User: Which surface of the SRPBCC family protein from Fluviicola does this antibody Fv cover?
The target: MLLKTDSSPVNAPAQKVFEFLSDAANIEQLLPKDKISDFQSDEKGCSFKAQGGIVIPLIYSMKEPNTKIVMESGEKAPFSYTLSIILKETGSTCEGHLEFEAQINMFMKMMVEKPLTNLFGVMTKNLQKQFE
The starting Fv: VH: EVQLLESGGGLVQPGGSLRLSCAASGFPFSLFRMSWVRQAPGKGLEWVSAIDPMDGSTYYADSVKGRFTISRDNSKNTLYLQMNSLRAEDTAVYYCARDGGLLGTGFDLWGRGTLVTVSS VL: QSVLTQPPSVSAAPGQKVTISCSGSSSLGDDFDVSWYQQLPGTAPKLLIYDNDERPSGIPDRFSGSKSGTSATLGITGLQTGDEADYYCGTSDVSTGKSVFGGGTKLTVL

Reply: It covers a hydrophobic helix face around target Met108 and Met111, neighbouring strands bearing Lys49 and Ile54, and a loop carrying Asp34 and Lys35. Numbering is sequential along each chain, not by an antibody scheme. Every structure and outcome here is computed, with none measured in a laboratory.

User: What happens with heavy-chain Thr105→Val plus light-chain Asp33→Met and Glu54→Tyr?

Reply: The variant scores far below the starting design, which remains the incumbent, the best so far. No reliable pose emerges. Light-chain Asp33 and Glu54 normally form salt bridges with target Lys35 and Lys114, while heavy-chain Thr105 grazes target Gln51. Losing both acids may be costly, though no edit is isolated.

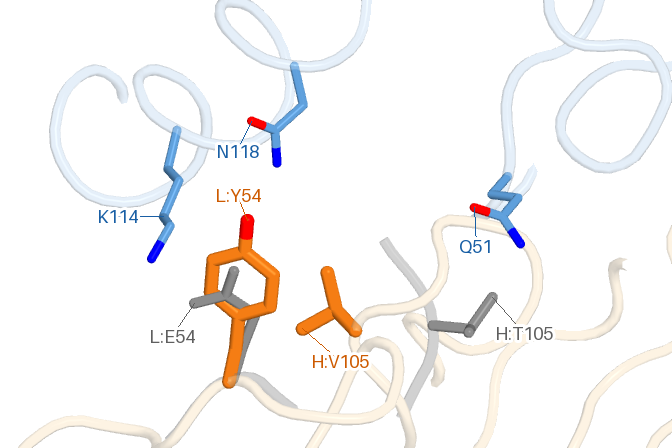
Light-chain Glu54→Tyr and heavy-chain Thr105→Val are overlaid near target Gln51, Lys114 and Asn118, with old side chains gray, new ones orange and target residues blue. Here and below, any dashes link polar atoms that lie close in one sampled model; the text goes by what most predictions agree on, which may be fewer bonds.

User: And heavy-chain Arg33→Gln alone?

Reply: This edit is predicted to destabilize the complex greatly, leaving its arrangement uncertain. In the incumbent, this CDR-H1 arginine rests against target Gly52. Its length or charge may matter, but that modest contact does not explain so large a loss.

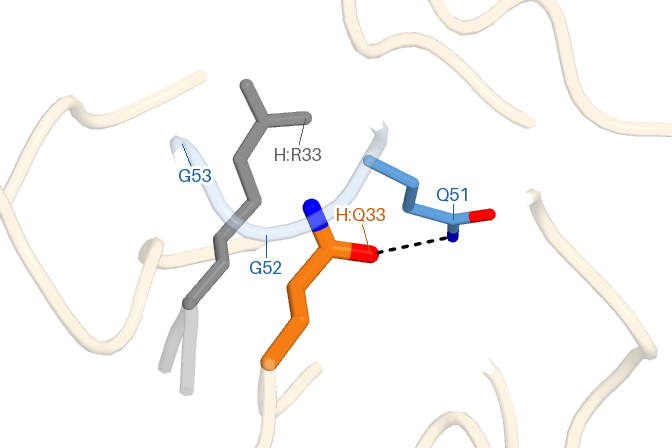
Heavy-chain Arg33→Gln is shown beside target Gln51, Gly52 and Gly53.

User: What about heavy-chain Met54→Arg, Asp55→Asn and Asp108→Gln?

Reply: Together they score far below the incumbent, with no dependable placement. In CDR-H2, heavy-chain Met54 nestles against target Ile54, Val55 and Pro78, a greasy patch that probably suits a charge poorly. Heavy-chain Asp55 pairs with target Lys49, albeit near the like-charged Asp38, and heavy-chain Asp108 has no lasting contact.

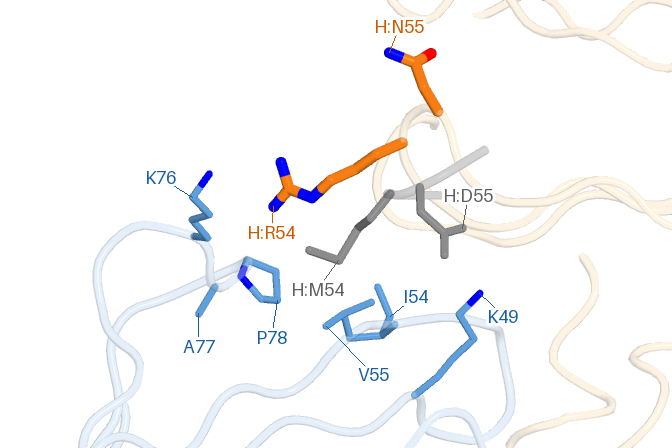
Heavy-chain Met54→Arg and Asp55→Asn are overlaid near target Lys49, Ile54, Val55 and Pro78.

User: How do heavy-chain Phe27→Val, Phe32→Tyr and Leu103→Asn fare?

Reply: They score about level with the incumbent, which stays. Heavy-chain Tyr32 keeps the aromatic contact with target Met111, and Val27 gives up only a glancing touch on target Phe107. In CDR-H3, Asn103 meets target Met111 instead of Ala50, Pro115 and Leu116. Some neighbouring contacts also fade, so the leucine's original packing seems dispensable here.

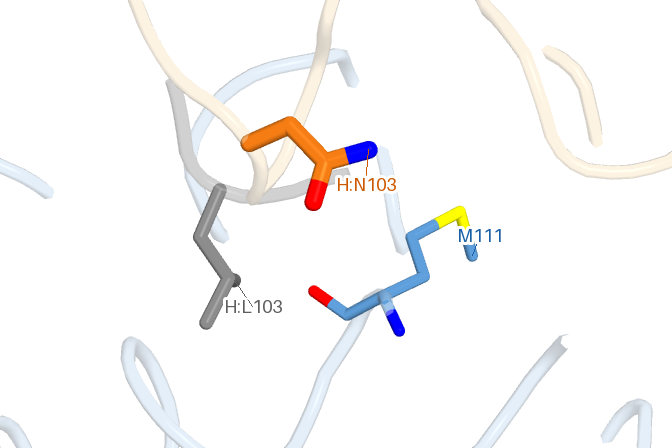
Heavy-chain Leu103→Asn is shown with target Met111, the old binder overlaid on the new pose.

User: Suppose the edits are heavy-chain Leu31→Tyr, Asp55→Trp and Leu103→Ser?

Reply: A large destabilization is predicted, and the pose becomes unclear. Heavy-chain Leu31 ordinarily lies on target Met108. Tyrosine brings a hydroxyl to that nonpolar spot, tryptophan cannot keep the salt bridge to target Lys49, and serine offers little packing. Any of these could contribute.

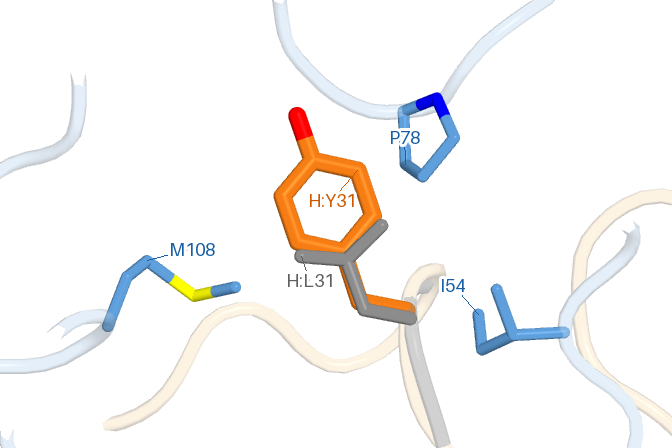
Heavy-chain Leu31→Tyr is overlaid near target Ile54, Pro78 and Met108.

User: What if heavy-chain Leu31→Tyr comes with Phe32→Tyr and Asp52→Tyr?

Reply: This set scores far below the incumbent and yields no trustworthy pose. Heavy-chain Tyr32 is tolerated in an earlier combination, so suspicion falls more on Tyr31, beside target Met108, and on removing the salt bridge from heavy-chain Asp52 to target Lys49.

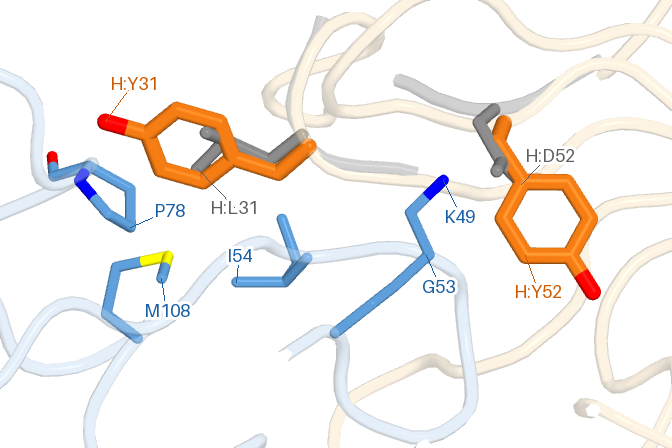
Heavy-chain Leu31→Tyr and Asp52→Tyr are overlaid near target Lys49, Pro78 and Met108.

User: What does heavy-chain Gly100→Leu do?

Reply: It is predicted to stabilize the complex and becomes the incumbent. Neither residue holds a steady target contact, so leucine probably acts by reshaping or stiffening CDR-H3. The heavy-chain Gly104 backbone gains a hydrogen bond to target Gln51, heavy-chain Leu102 reaches target Pro115, and heavy-chain Leu103 trades target Leu116 for Met111. The light chain loses its salt bridge to target Lys114 and some packing on Asp34.

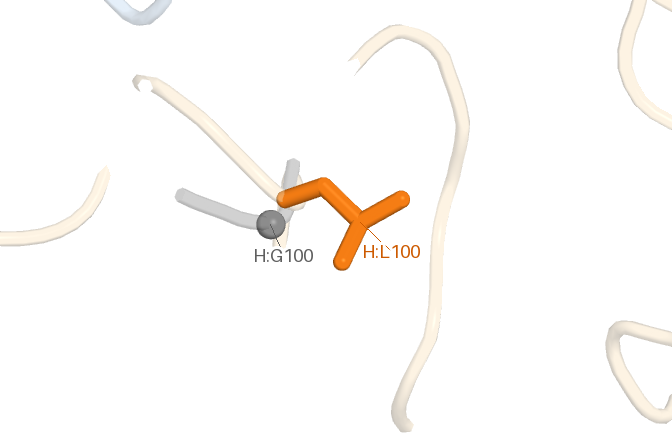
Heavy-chain Gly100→Leu is shown with no target residue close enough to draw.

User: How about heavy-chain Pro28→Tyr, Asp55→Thr and Leu103→Met?

Reply: The trial scores below the incumbent. Heavy-chain Tyr28 keeps the packing on target Phe107, adds Met108 and hydrogen-bonds to Asn105. However, target Lys49 loses its salt bridge with heavy-chain Asp55 and swaps a hydrogen bond from heavy-chain Ser57 for one from Tyr59. Heavy-chain Met103 only skims the helix. These losses plausibly outweigh the gains.

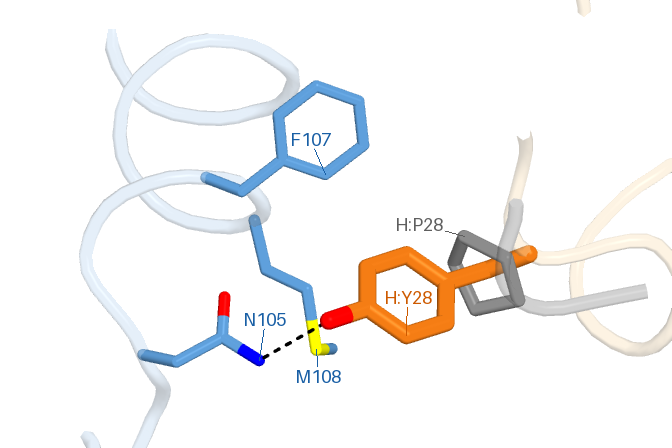
Heavy-chain Pro28→Tyr is shown with target Asn105, Phe107 and Met108.

User: And heavy-chain Leu31→Ser, Arg33→Thr and Gly104→Asn?

Reply: These are predicted to destabilize the complex severely, with no settled pose. Serine is probably too small to cover target Pro78 and Met108 as leucine does, the sensitive heavy-chain Arg33 is gone, and asparagine may distort the backbone that bonds to target Gln51.

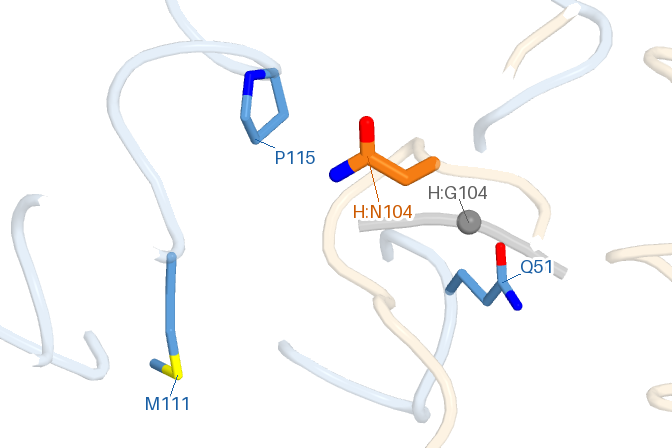
Heavy-chain Gly104→Asn is shown near target Gln51, Met111 and Pro115.

User: What comes of heavy-chain Leu103→Phe by itself?

Reply: Predicted stability is essentially unchanged, so the incumbent keeps its leucine. The ring stays on target Met111 and adds Met110, while the heavy-chain Gly101 backbone bonds to target Gln51. Extra contacts evidently need not improve a design.

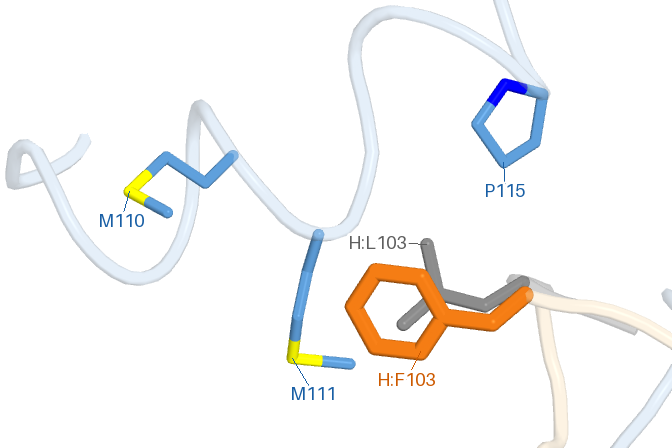
Heavy-chain Leu103→Phe is shown with target Met110, Met111 and Pro115.

User: What about heavy-chain Leu31→Phe with light-chain Asp31→Gly and Val94→Ile?

Reply: This combination scores above the incumbent, and all three edits carry forward. Heavy-chain Phe31 covers target Pro78 and Met108 with a larger nonpolar surface. Light-chain Gly31 removes a negative charge beside target Asp34, presumably easing repulsion. In CDR-L3, Ile94 keeps target Lys35 and Ile36 and extends to Gln51. The credit cannot be divided.

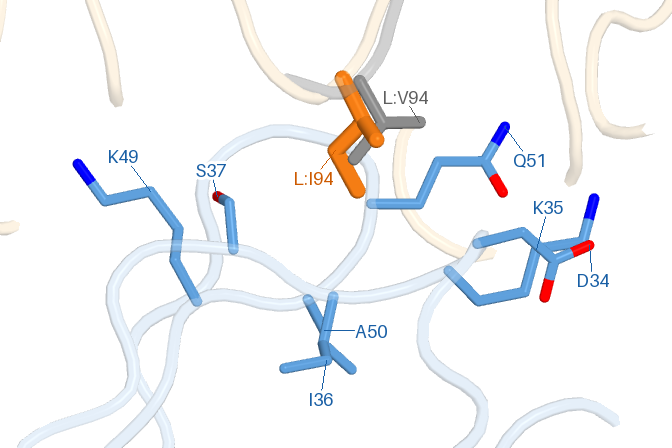
Light-chain Val94→Ile is shown among target residues including Lys35, Ile36 and Gln51.

User: Then heavy-chain Phe27→Asn, Phe31→Leu and Thr105→Val?

Reply: The result scores far below the incumbent, without a credible pose. Heavy-chain Thr105 now hydrogen-bonds to target Gln51, which valine's side chain cannot do. Heavy-chain Phe27 makes no lasting target contact but may support CDR-H1. Leucine at heavy-chain 31 serves earlier incumbents, so it seems an unlikely sole cause.

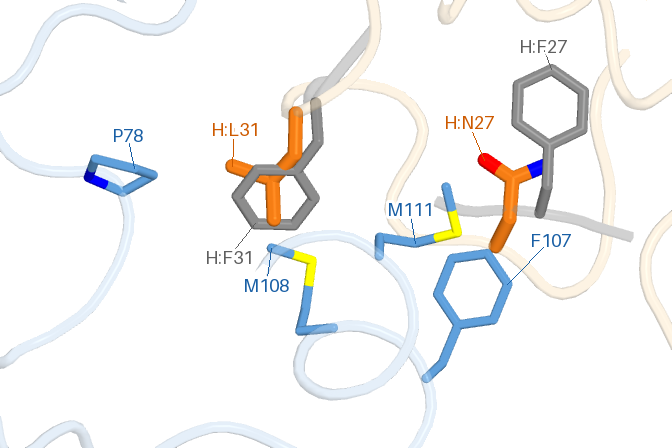
Heavy-chain Phe31→Leu and Phe27→Asn are shown near target Pro78, Phe107, Met108 and Met111.

User: How do heavy-chain Phe32→Tyr, Arg33→Glu and Leu102→Gln compare?

Reply: They score far below the incumbent, and the binder's position is unresolved. Glutamate reverses the charge beside target Gly52, and glutamine puts a polar group where leucine meets target Ile54 and Pro115. Both look harsher than adding a hydroxyl to the ring on target Phe107 and Met111.

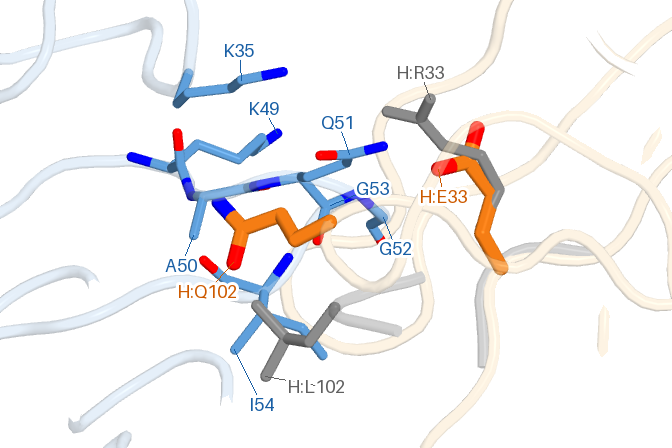
Heavy-chain Leu102→Gln and Arg33→Glu are overlaid near target Gln51, Gly52 and Ile54.

User: What follows from heavy-chain Phe31→Met, Asp52→Ile and Leu103→Ile?

Reply: The prediction is a much less stable complex with no clear pose. The edits at heavy-chain 31 and 103 keep hydrophobic groups by target Met108 and Met111. Replacing heavy-chain Asp52 removes a salt bridge to target Lys49, making it the likeliest cause, though unproven.

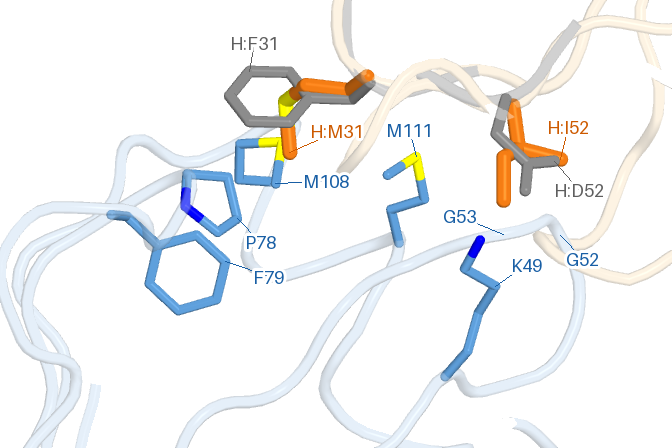
Heavy-chain Phe31→Met and Asp52→Ile are overlaid near target Lys49, Pro78 and Met108.

User: And heavy-chain Gly101→Phe and Leu103→Phe with light-chain Tyr50→Arg?

Reply: Together they are predicted to stabilize the complex, giving a new incumbent. Where glycine only brushes target Gln51 and Gly52, heavy-chain Phe101 presses against target Ile54, Met108, Met111 and Val112. Heavy-chain Phe103 leaves target Met111 for Lys35, Ile36, Ala50, Ile56 and Leu119, and forms a backbone-to-backbone hydrogen bond with Gln51, while heavy-chain Gly104 loses its own bond there.

Light-chain Arg50, in the framework, has no steady target contact, but its neighbour Asp51 gains a salt bridge to target Lys35. Since Phe103 alone makes no real difference in an earlier design, its new placement probably depends on the accompanying edits.

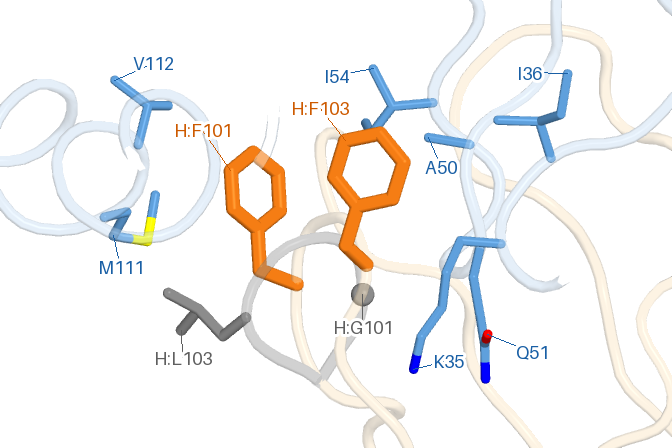
Heavy-chain Leu103→Phe and Gly101→Phe are shown with target Ile36, Ala50, Ile54, Met111 and Val112, the old binder overlaid on the new pose.

User: What does light-chain Asp33→Pro do?

Reply: It scores below the incumbent and is dropped. Target Lys35 loses its salt bridges to both light-chain Asp33 and Asp51, while heavy-chain Phe103 loses its bond to target Gln51 and its contact with Ile56. This CDR-L1 acid seems to help organize the area, though proline may also distort the loop.

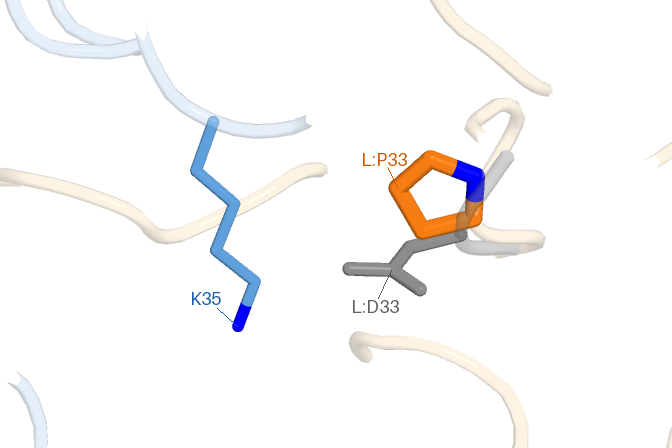
Light-chain Asp33→Pro is shown beside target Lys35.

User: Which design is best overall?

Reply: The current incumbent scores far above the start, with a confidently predicted interface. It carries heavy-chain Leu31→Phe, Gly100→Leu, Gly101→Phe and Leu103→Phe, and light-chain Asp31→Gly, Tyr50→Arg and Val94→Ile.
Its sequence: VH: EVQLLESGGGLVQPGGSLRLSCAASGFPFSFFRMSWVRQAPGKGLEWVSAIDPMDGSTYYADSVKGRFTISRDNSKNTLYLQMNSLRAEDTAVYYCARDLFLFGTGFDLWGRGTLVTVSS VL: QSVLTQPPSVSAAPGQKVTISCSGSSSLGDGFDVSWYQQLPGTAPKLLIRDNDERPSGIPDRFSGSKSGTSATLGITGLQTGDEADYYCGTSDISTGKSVFGGGTKLTVL

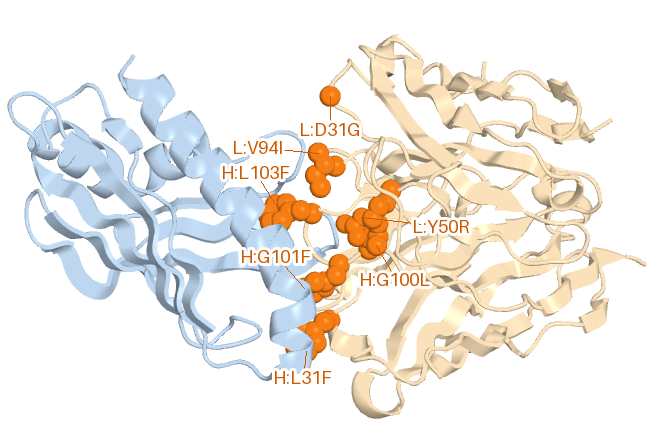
The whole final complex shows the target in pale blue, the binder in pale orange and side chains that differ from the start as orange spheres.

User: What does this target want from a binder?

Reply: The predictions favor a hydrophobic CDR-H3, with Phe101, Leu102 and Phe103 between the target's helix and strands, and Leu100 apparently shaping the loop. Heavy-chain Phe31, Phe32 and Met54 extend that cover over target Met108, Met111 and Pro78, and light-chain Ile94 covers target Ile36.

Around this core, they favor acids facing lysines: heavy-chain Asp52 and Asp55 for target Lys49, and light-chain Asp33 and Asp51 for target Lys35. The link from light-chain Glu54 to target Lys114 seems less essential.

The clearest things to avoid are replacing heavy-chain Arg33 and putting proline at light-chain 33. Combined edits also caution against removing the other paired acids, losing the heavy-chain Thr105 hydroxyl, placing polar groups at heavy-chain 31, 54 or 102, and leaving an acid at light-chain 31 beside target Asp34.